# Lecture Notes: A Minibinder for a JAB Domain-Containing Protein

The target was a JAB domain-containing protein from Methanobacteriales.

Target sequence: MGLIERILDFMGVKPVRRVLIDSDVIEEALEIARRSHPHEFVALLEGKQEGDALHITGLIFLPSRTSDEGAVMDVLMLPPFTGTVGSVHSHPGPSNLPSGADMQFFSKNGLFHMIIAHPYTVETIAAYTRQGVPVGFEVV

Starting minibinder: MRSIDEAVRNLVEILADLISRGYRIPRDVRRFIDYLEEAIEQMEDPEEREAYRQAKATLEAALQ

A model of the two together, with the target as the first chain:
């Protein structure tokens, strides 16, 4: 295991007790998901850990697609995204439960993941840890 | 004709509309423009490269 993997593993062990999401991030993700329907919208989440709280402050838009072909966002060789803490994507159906592909993606791509289901309201958001375990968040 | 190009066009149109409606998204869009520029520099397929250039130009116009 190389140095970079050890650093990421250390960050994954660090306890996060609260997740805070800026209200404009929520509003933007919901609106983009609604406008994308029936296509799935996928983005990464920008944030930082402040003490025991993970604070999500932005969306990182990706030039490639997406979760209807699998949850893989590695098609383009872009520079590393500083501050990436997780992901968000939408489902065109009513379920916000992760698929097997979503679970694989979550395990590799950060601490915190949201799925937004049709009809794309705050109530249709479910959030998950890297391991796919349901987790809560607060909108600020 | 790739689904990637269609998805990028859809996203770009949505982002441009959100900017015009006053959403607080411009910082994230400016970062996306930077990523598009880097992607364009590395693309070998002329049709894909042109689609990305058009996407970038649409976002730049929306930010004016």

Every structure, contact and binding effect described here was inferred by computation, not observed in an experiment.

## Contacts Across the Three Helices

The first design carried three substitutions in the starting minibinder: Ile4 to Val, Arg27 to Asn and Tyr52 to Phe. Ile4, on helix 1, lightly touched the target's Pro63 and Arg65. Arg27, on helix 2, formed a salt bridge with target Glu46, and Tyr52, on helix 3, hydrogen-bonded to the backbone of target Pro63. The calculation strongly disfavored the set, so the parent was kept. The variant could not be placed reliably on the target, so its new contacts are unknown. Asn27 has no charge to pair with Glu46 and Phe52 has no hydroxyl, which may have contributed.

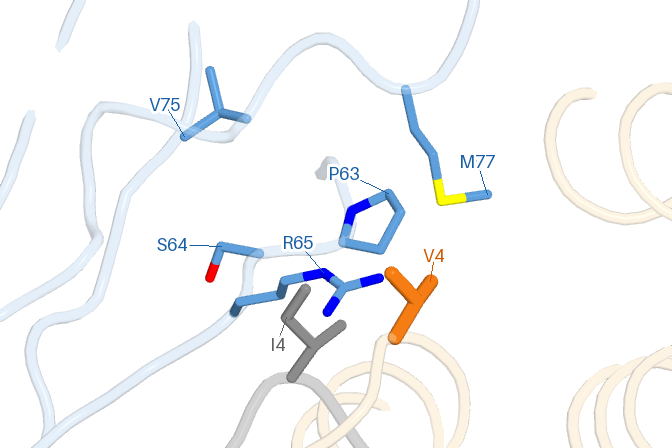
Close-up of Ile4 to Val, with target residues Pro63, Ser64, Arg65, Val75 and Met77; the old side chain is gray, the new one orange and the target blue. These views use one predicted model apiece and draw its polar contacts as dashes; the text goes by what most predictions agree on, which may be fewer bonds.

The second design combined Asn10 to Leu with Arg24 to Leu. Asn10, on helix 1, made slight contact with target His39, while Arg24, in the loop after that helix, paired with the oppositely charged target Asp24. This design was far inferior by the score, and the parent stayed. Again no dependable placement emerged. Leucine cannot replace arginine's charge, so loss of the Asp24 pairing is a plausible factor, though Asn10 changed too.

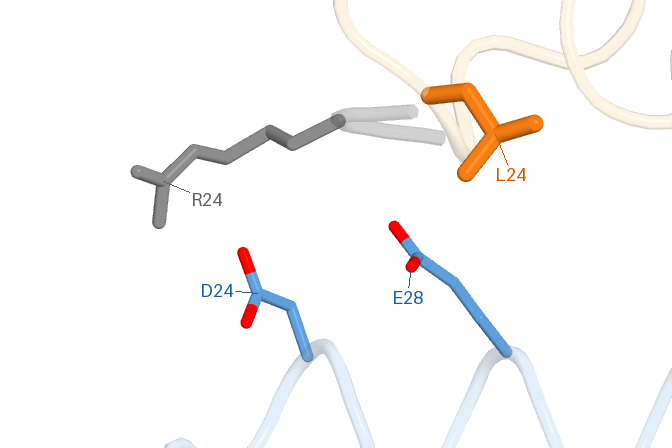
Close-up of Arg24 to Leu, with the variant laid onto the earlier design's pose, beside target residues Asp24 and Glu28.

Next came Ile14 to Val on helix 1 and Leu36 to His on helix 2. Ile14 sat against target Ile32, Arg35 and Ser36; Leu36 only grazed target Pro63. The pair was predicted to be very harmful, and the parent was retained. With no reliable pose, the contacts cannot explain the result. Valine is smaller than isoleucine and histidine more polar than leucine, but neither effect was isolated.

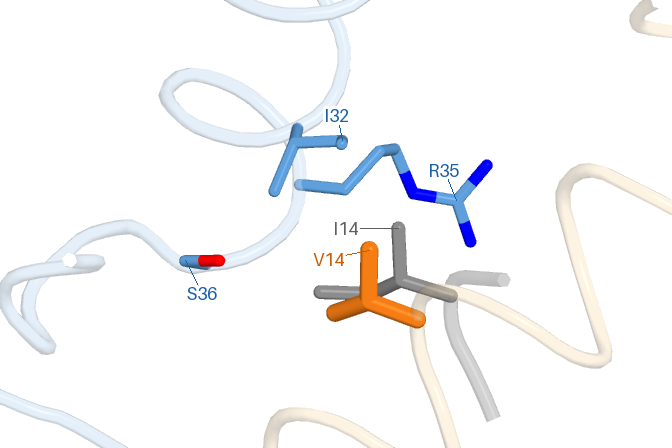
Close-up of Ile14 to Val, with target residues Ile32, Arg35 and Ser36.

## The Loop and the Start of Helix 2

The fourth design made a single substitution, Ile25 to Lys, in the loop between helices 1 and 2. Ile25 had rested its greasy side chain against target Glu28. The lysine variant was a better predicted binder and became the parent. Lys25 formed a salt bridge with target Asp24 and a hydrogen bond to the backbone of target Thr57. The likely reason is charge: a basic side chain suits this acidic patch better than a hydrophobic one. Because nothing else was changed, the predicted gain belongs to this substitution.

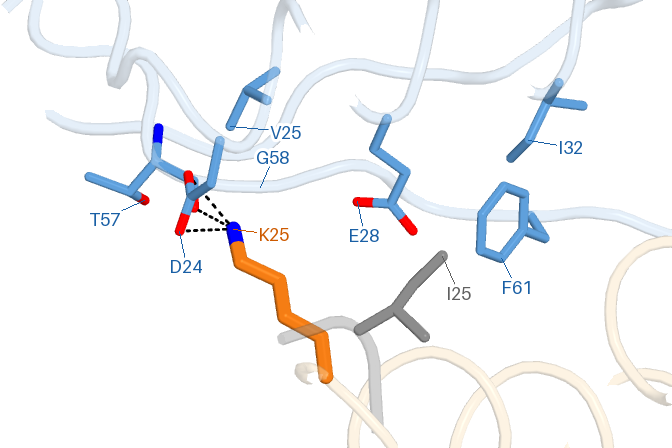
Close-up of Ile25 to Lys, with target residues Asp24, Val25, Glu28, Ile32, Thr57, Gly58 and Phe61.

The fifth design changed three neighbors of Lys25: Tyr23 to Leu, Arg24 to Val and Asp28 to Arg. Tyr23 had hydrogen-bonded to target Glu28 and lain against it. Arg24 now made only slight contact with target Glu27. Asp28, at the start of helix 2, touched target Phe61 but sat near the like-charged Glu28 and Glu46 of the target. The new design outperformed the parent in silico by a wide margin and replaced it. Arg28 formed salt bridges with target Asp24 and Glu28 and a hydrogen bond to the backbone of target Thr57. Val24 settled against target Glu28 and Phe61, while Leu23 made only light contact. Exchanging repulsion for attraction at position 28 probably helped, but the three substitutions were not separated.

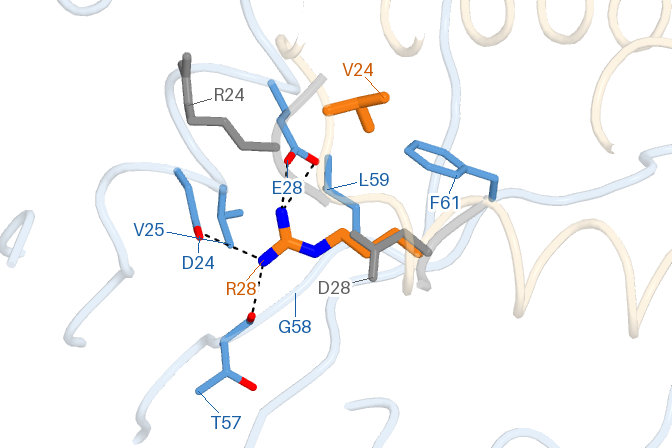
Close-up of Asp28 to Arg and Arg24 to Val, with target residues Asp24, Val25, Glu28, Thr57, Gly58, Leu59 and Phe61.

## The Met77 Edge and the Middle of Helix 1

Two helix 2 positions were then substituted together, Glu38 to Arg and Gln42 to Arg. Both old side chains made only slight contact with target Met77. The design was predicted to be harmless, neither clearly better nor worse, and the parent was kept. Arg38 lightly touched target Met77 and Pro79, and Arg42 brushed target Leu76. Contacts this weak before and after are consistent with a small effect.

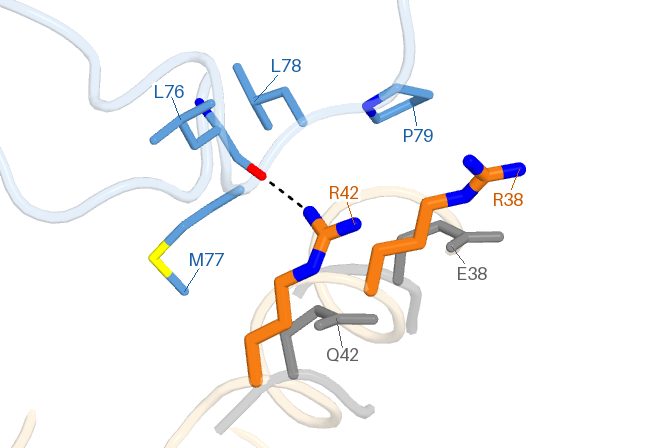
Close-up of Gln42 to Arg and Glu38 to Arg, with target residues Leu76, Met77, Leu78 and Pro79.

The following design paired Leu18 to Met on helix 1 with Glu48 to Arg on helix 3. Leu18 lay against target Glu31, Ile32 and Arg35, whereas Glu48 scarcely met target Arg65. The calculation favored the pair, and it became the parent. Met18 kept all three of Leu18's contacts, and Arg48 made a slight contact with target Leu76. The binder also shifted, bringing its Ile4 against target Val75 and Leu76 and its Arg2 against target His39. That added contact may account for the predicted gain, but neither substitution can claim it alone.

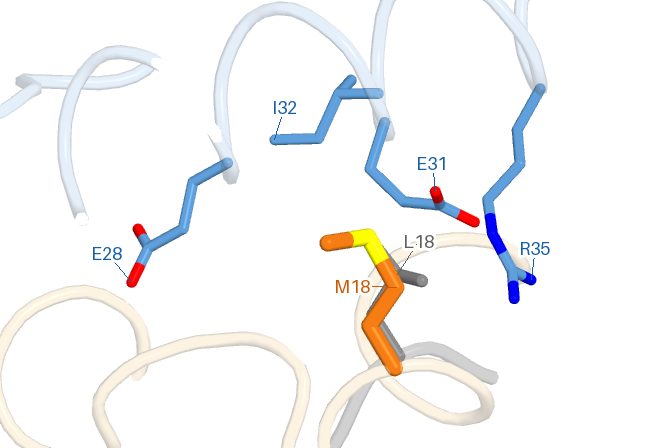
Close-up of Leu18 to Met, with target residues Glu28, Glu31, Ile32 and Arg35.

## The N-Terminus and the Phe61–Pro63 Surface

Met1 to Glu and Leu15 to Trp came next. Met1 covered target Arg65, and Leu15, on helix 1, sat against target Phe61. The combination was a far poorer predicted binder, so the parent stood. Glu1 drifted to slight contact with target Thr66 and Asp68, while Trp15 kept Phe61 and added target Ile32. Placing an acid near acidic Asp68 is one possible cost; the bulk of tryptophan may be another.

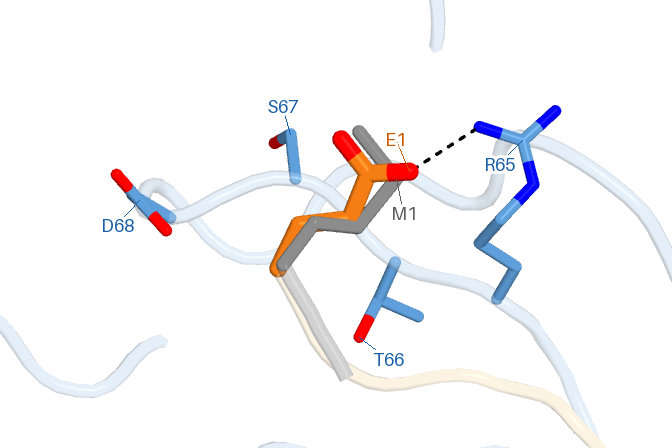
Close-up of Met1 to Glu, with target residues Arg65, Thr66, Ser67 and Asp68.

Another design placed polar residues on helix 1, with Ile4 to Asn and Leu11 to Lys. Ile4 now packed against target Asp74, Val75 and Leu76, and Leu11 against target Pro63. It underperformed the parent in silico by a wide margin and was set aside. Asn4 kept only a faint touch on target Pro63. Lys11 gained hydrogen bonds to the backbone of target Leu62 and Ser64, yet these did not rescue the prediction. Lost hydrophobic contact at position 4 is a reasonable inference.

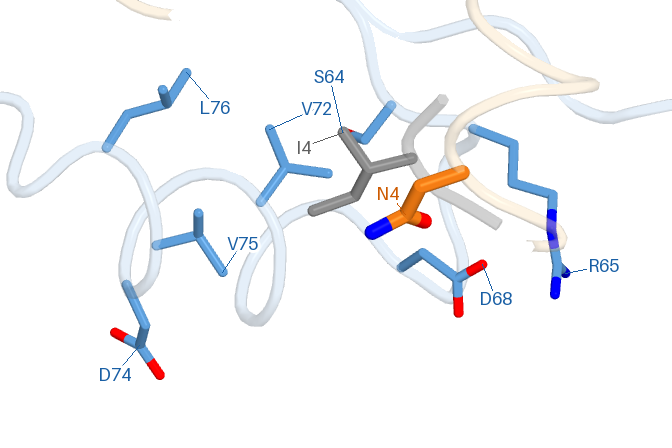
Close-up of Ile4 to Asn, with target residues Ser64, Arg65, Asp68, Val72, Asp74, Val75 and Leu76.

The tenth design joined Ile4 to Tyr, Met18 to Val and Phe32 to Val. Ile4 held target Asp74, Val75 and Leu76; Met18 held target Glu31, Ile32 and Arg35; and Phe32, on helix 2, covered target Phe61 and Pro63. The score ranked the trio far below the parent, which was kept. Tyr4 moved to target Pro63, Val18 lost Glu31, and Val32 only grazed Phe61. The smaller side chains at 18 and 32 probably covered less of the target, but the three effects remain tangled.

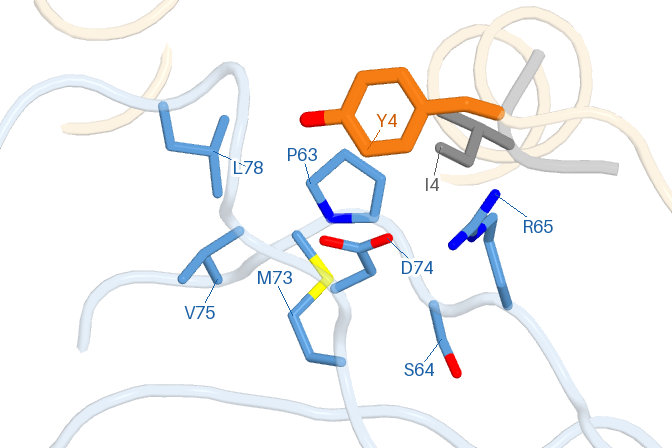
Close-up of Ile4 to Tyr, with target residues Pro63, Ser64, Arg65, Met73, Asp74, Val75 and Leu78.

## From the Asp24–Glu28 Corner to the Met77 Edge

Three helix 2 substitutions followed: Arg28 to Phe, Phe32 to Leu and Gln42 to Arg. Arg28 bridged to target Asp24 and Glu28, Phe32 covered target Phe61 and Pro63, and Gln42 rested on target Met77. The set was strongly disfavored by the calculation, leaving the parent in place. Phe28 touched target Asp24, Val25, Glu28, Gly58 and Leu59 but could form no salt bridge. Leu32 kept Phe61 but not Pro63, and Arg42 moved to target Pro79. The missing charge at 28 is the likeliest reason, though not an isolated one.

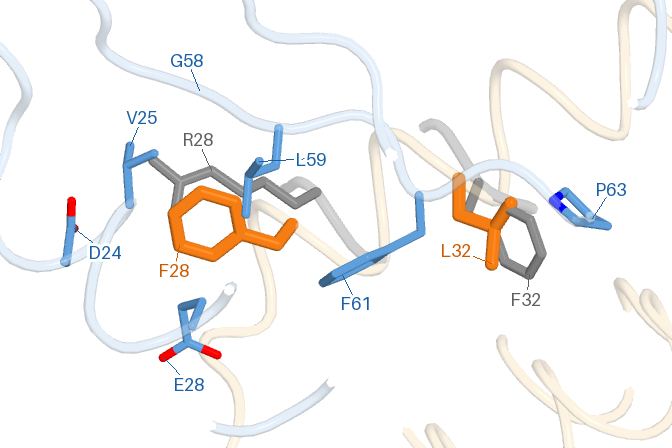
Close-up of Arg28 to Phe and Phe32 to Leu, with target residues Asp24, Val25, Glu28, Gly58, Leu59, Phe61 and Pro63.

The next design contained Ala7 to Glu and Asp17 to Glu on helix 1, plus Leu36 to Trp on helix 2. Ala7 lightly touched target Pro63 and Ser64, Asp17 formed a salt bridge with target Arg35, and Leu36 brushed target Leu76. It was predicted to be very harmful, and the parent remained. Glu7 lay against Ser64 and Trp36 against Pro63, but Glu17 retained only faint contact with Arg35. Loss of that charge pair may have mattered, even though glutamate carries the same charge as aspartate.

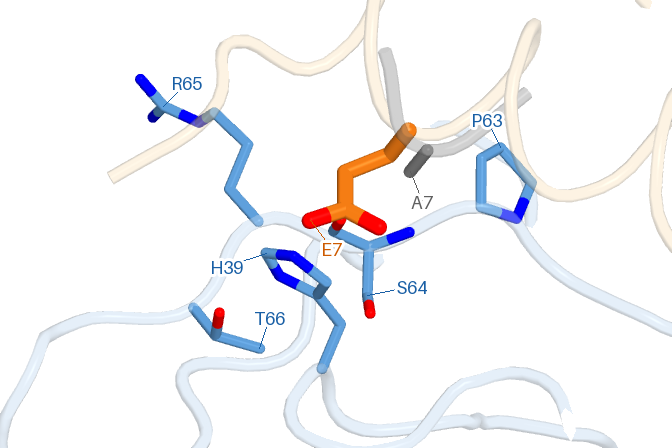
Close-up of Ala7 to Glu, with target residues His39, Pro63, Ser64, Arg65 and Thr66.

Leu15 to Val, Leu23 to Met and Glu38 to Met were then tried together. Leu15 lay on target Phe61, Leu23 on target Glu31 and Glu38 on target Met77. The result was level with the parent, which was not replaced. Val15 and Met23 preserved the old contacts, while Met38 kept Met77 and reached target Pro80 and Phe81. Similar hydrophobic character at 15 and 23 fits the near-neutral outcome.

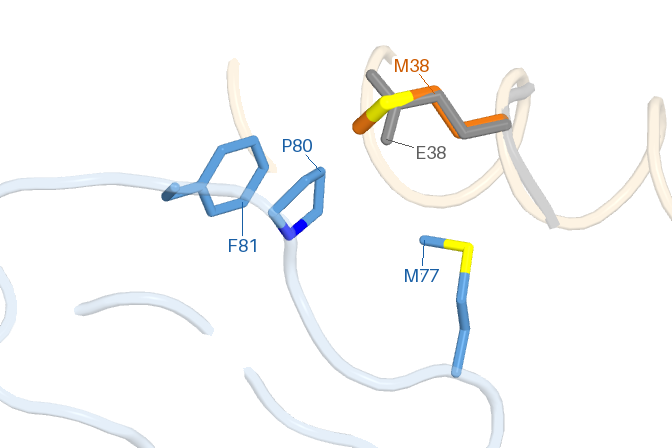
Close-up of Glu38 to Met, with target residues Met77, Pro80 and Phe81.

A further design combined Arg21 to Trp, Arg28 to Tyr and Arg48 to Val. Arg21 sat near the like-charged target Arg35, Arg28 made its salt bridges to target Asp24 and Glu28, and Arg48 scarcely reached target Leu76. By the score, the trio was far inferior to the parent, which was retained. Tyr28 hydrogen-bonded to Asp24 and to the backbone of target Thr57, and gained contact with target Gly58 and Leu59. Trp21 touched Arg35 only lightly, and Val48 had no lasting contact. Tyrosine's lack of positive charge probably weakened the fit to the acidic corner.

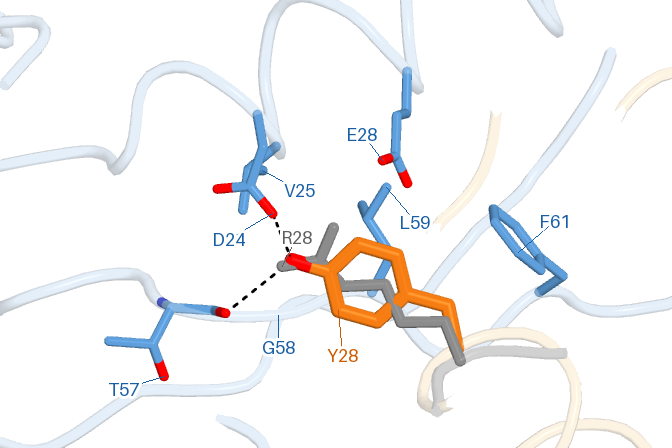
Close-up of Arg28 to Tyr, with target residues Asp24, Val25, Glu28, Thr57, Gly58, Leu59 and Phe61.

Arg28 to Tyr returned in the next design, this time with Ala7 to Leu. Arg28 had the same salt bridges as before, and Ala7 its light contact with target Pro63 and Ser64. The pair was a far poorer predicted binder, and the parent was kept. Tyr28 again bonded to the Thr57 backbone but paired with neither acid, while Leu7 lay against target His39 and Arg65. Lost charge pairing is again the simplest inference, with Leu7 a possible contributor.

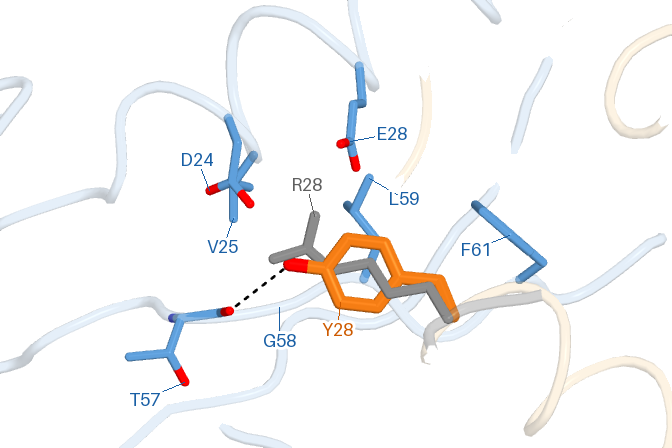
Close-up of Arg28 to Tyr in the design with Ala7 to Leu, with target residues Asp24, Val25, Glu28, Thr57, Gly58, Leu59 and Phe61.

The last design brought together Met1 to His, Leu11 to Tyr and Phe32 to His. Met1 covered target Arg65, Leu11 met target Pro63, and Phe32 covered target Phe61 and Pro63. The calculation disfavored it, plainly though less severely than many others, and the parent stood. His1 hydrogen-bonded to target Asp68, and Tyr11 and His32 each bonded to the backbone of target Phe61. The binder shifted, however, and Ile4 lost target Val75 and Leu76. That lost hydrophobic contact may have outweighed the new polar ones.

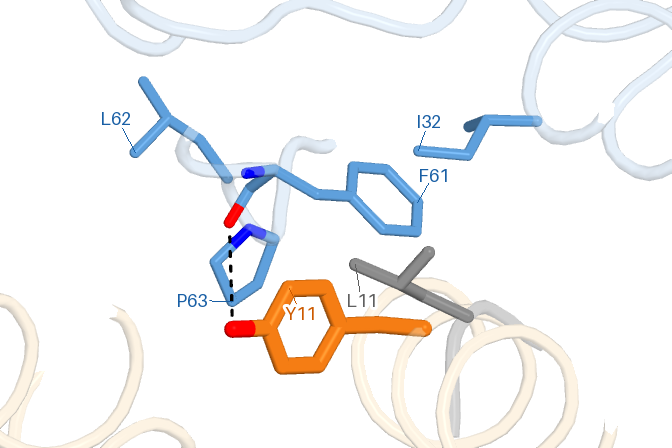
Close-up of Leu11 to Tyr, with target residues Ile32, Phe61, Leu62 and Pro63.

The best design overall was therefore the one that introduced Met18 and Arg48 on top of Leu23, Val24, Lys25 and Arg28. It was far superior to the starting minibinder by the score.

Final minibinder: MRSIDEAVRNLVEILADMISRGLVKPRRVRRFIDYLEEAIEQMEDPERREAYRQAKATLEAALQ

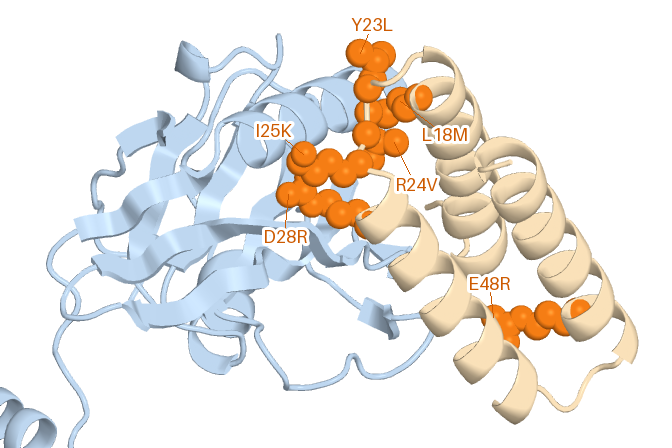
The whole final complex, with the target pale blue, the binder pale orange and the side chains that differ from the start shown as orange spheres.

## What This Target Wants from a Binder

The predictions favor positive charge facing the target's Asp24 and Glu28. Lys25 has the clearest support, since it was tested alone. Arg28 arrived with other substitutions, but every design that replaced it with Phe or Tyr fared far worse, even when the tyrosine kept a hydrogen bond. Aromatic contact alone does not appear to be enough there.

Along helix 1, the predictions favor hydrophobic side chains: Ile4 against target Val75 and Leu76, Leu11 against Pro63, Ile14 against Ile32, and Met18 across Glu31, Ile32 and Arg35. Position 15 seems to accept leucine or valine against Phe61. Asp17 is best kept for its pairing with Arg35. On helix 2, Phe32 should stay large and aromatic over Phe61 and Pro63, as valine, leucine and histidine all appeared in disfavored designs. Most of these lessons come from combined substitutions and remain tentative.

Positions 38 and 42, near Met77, look more tolerant. The main things to avoid are acids beside Asp24 and Glu28, polar replacements for Ile4, and new hydrogen bonds bought by giving up hydrophobic contact.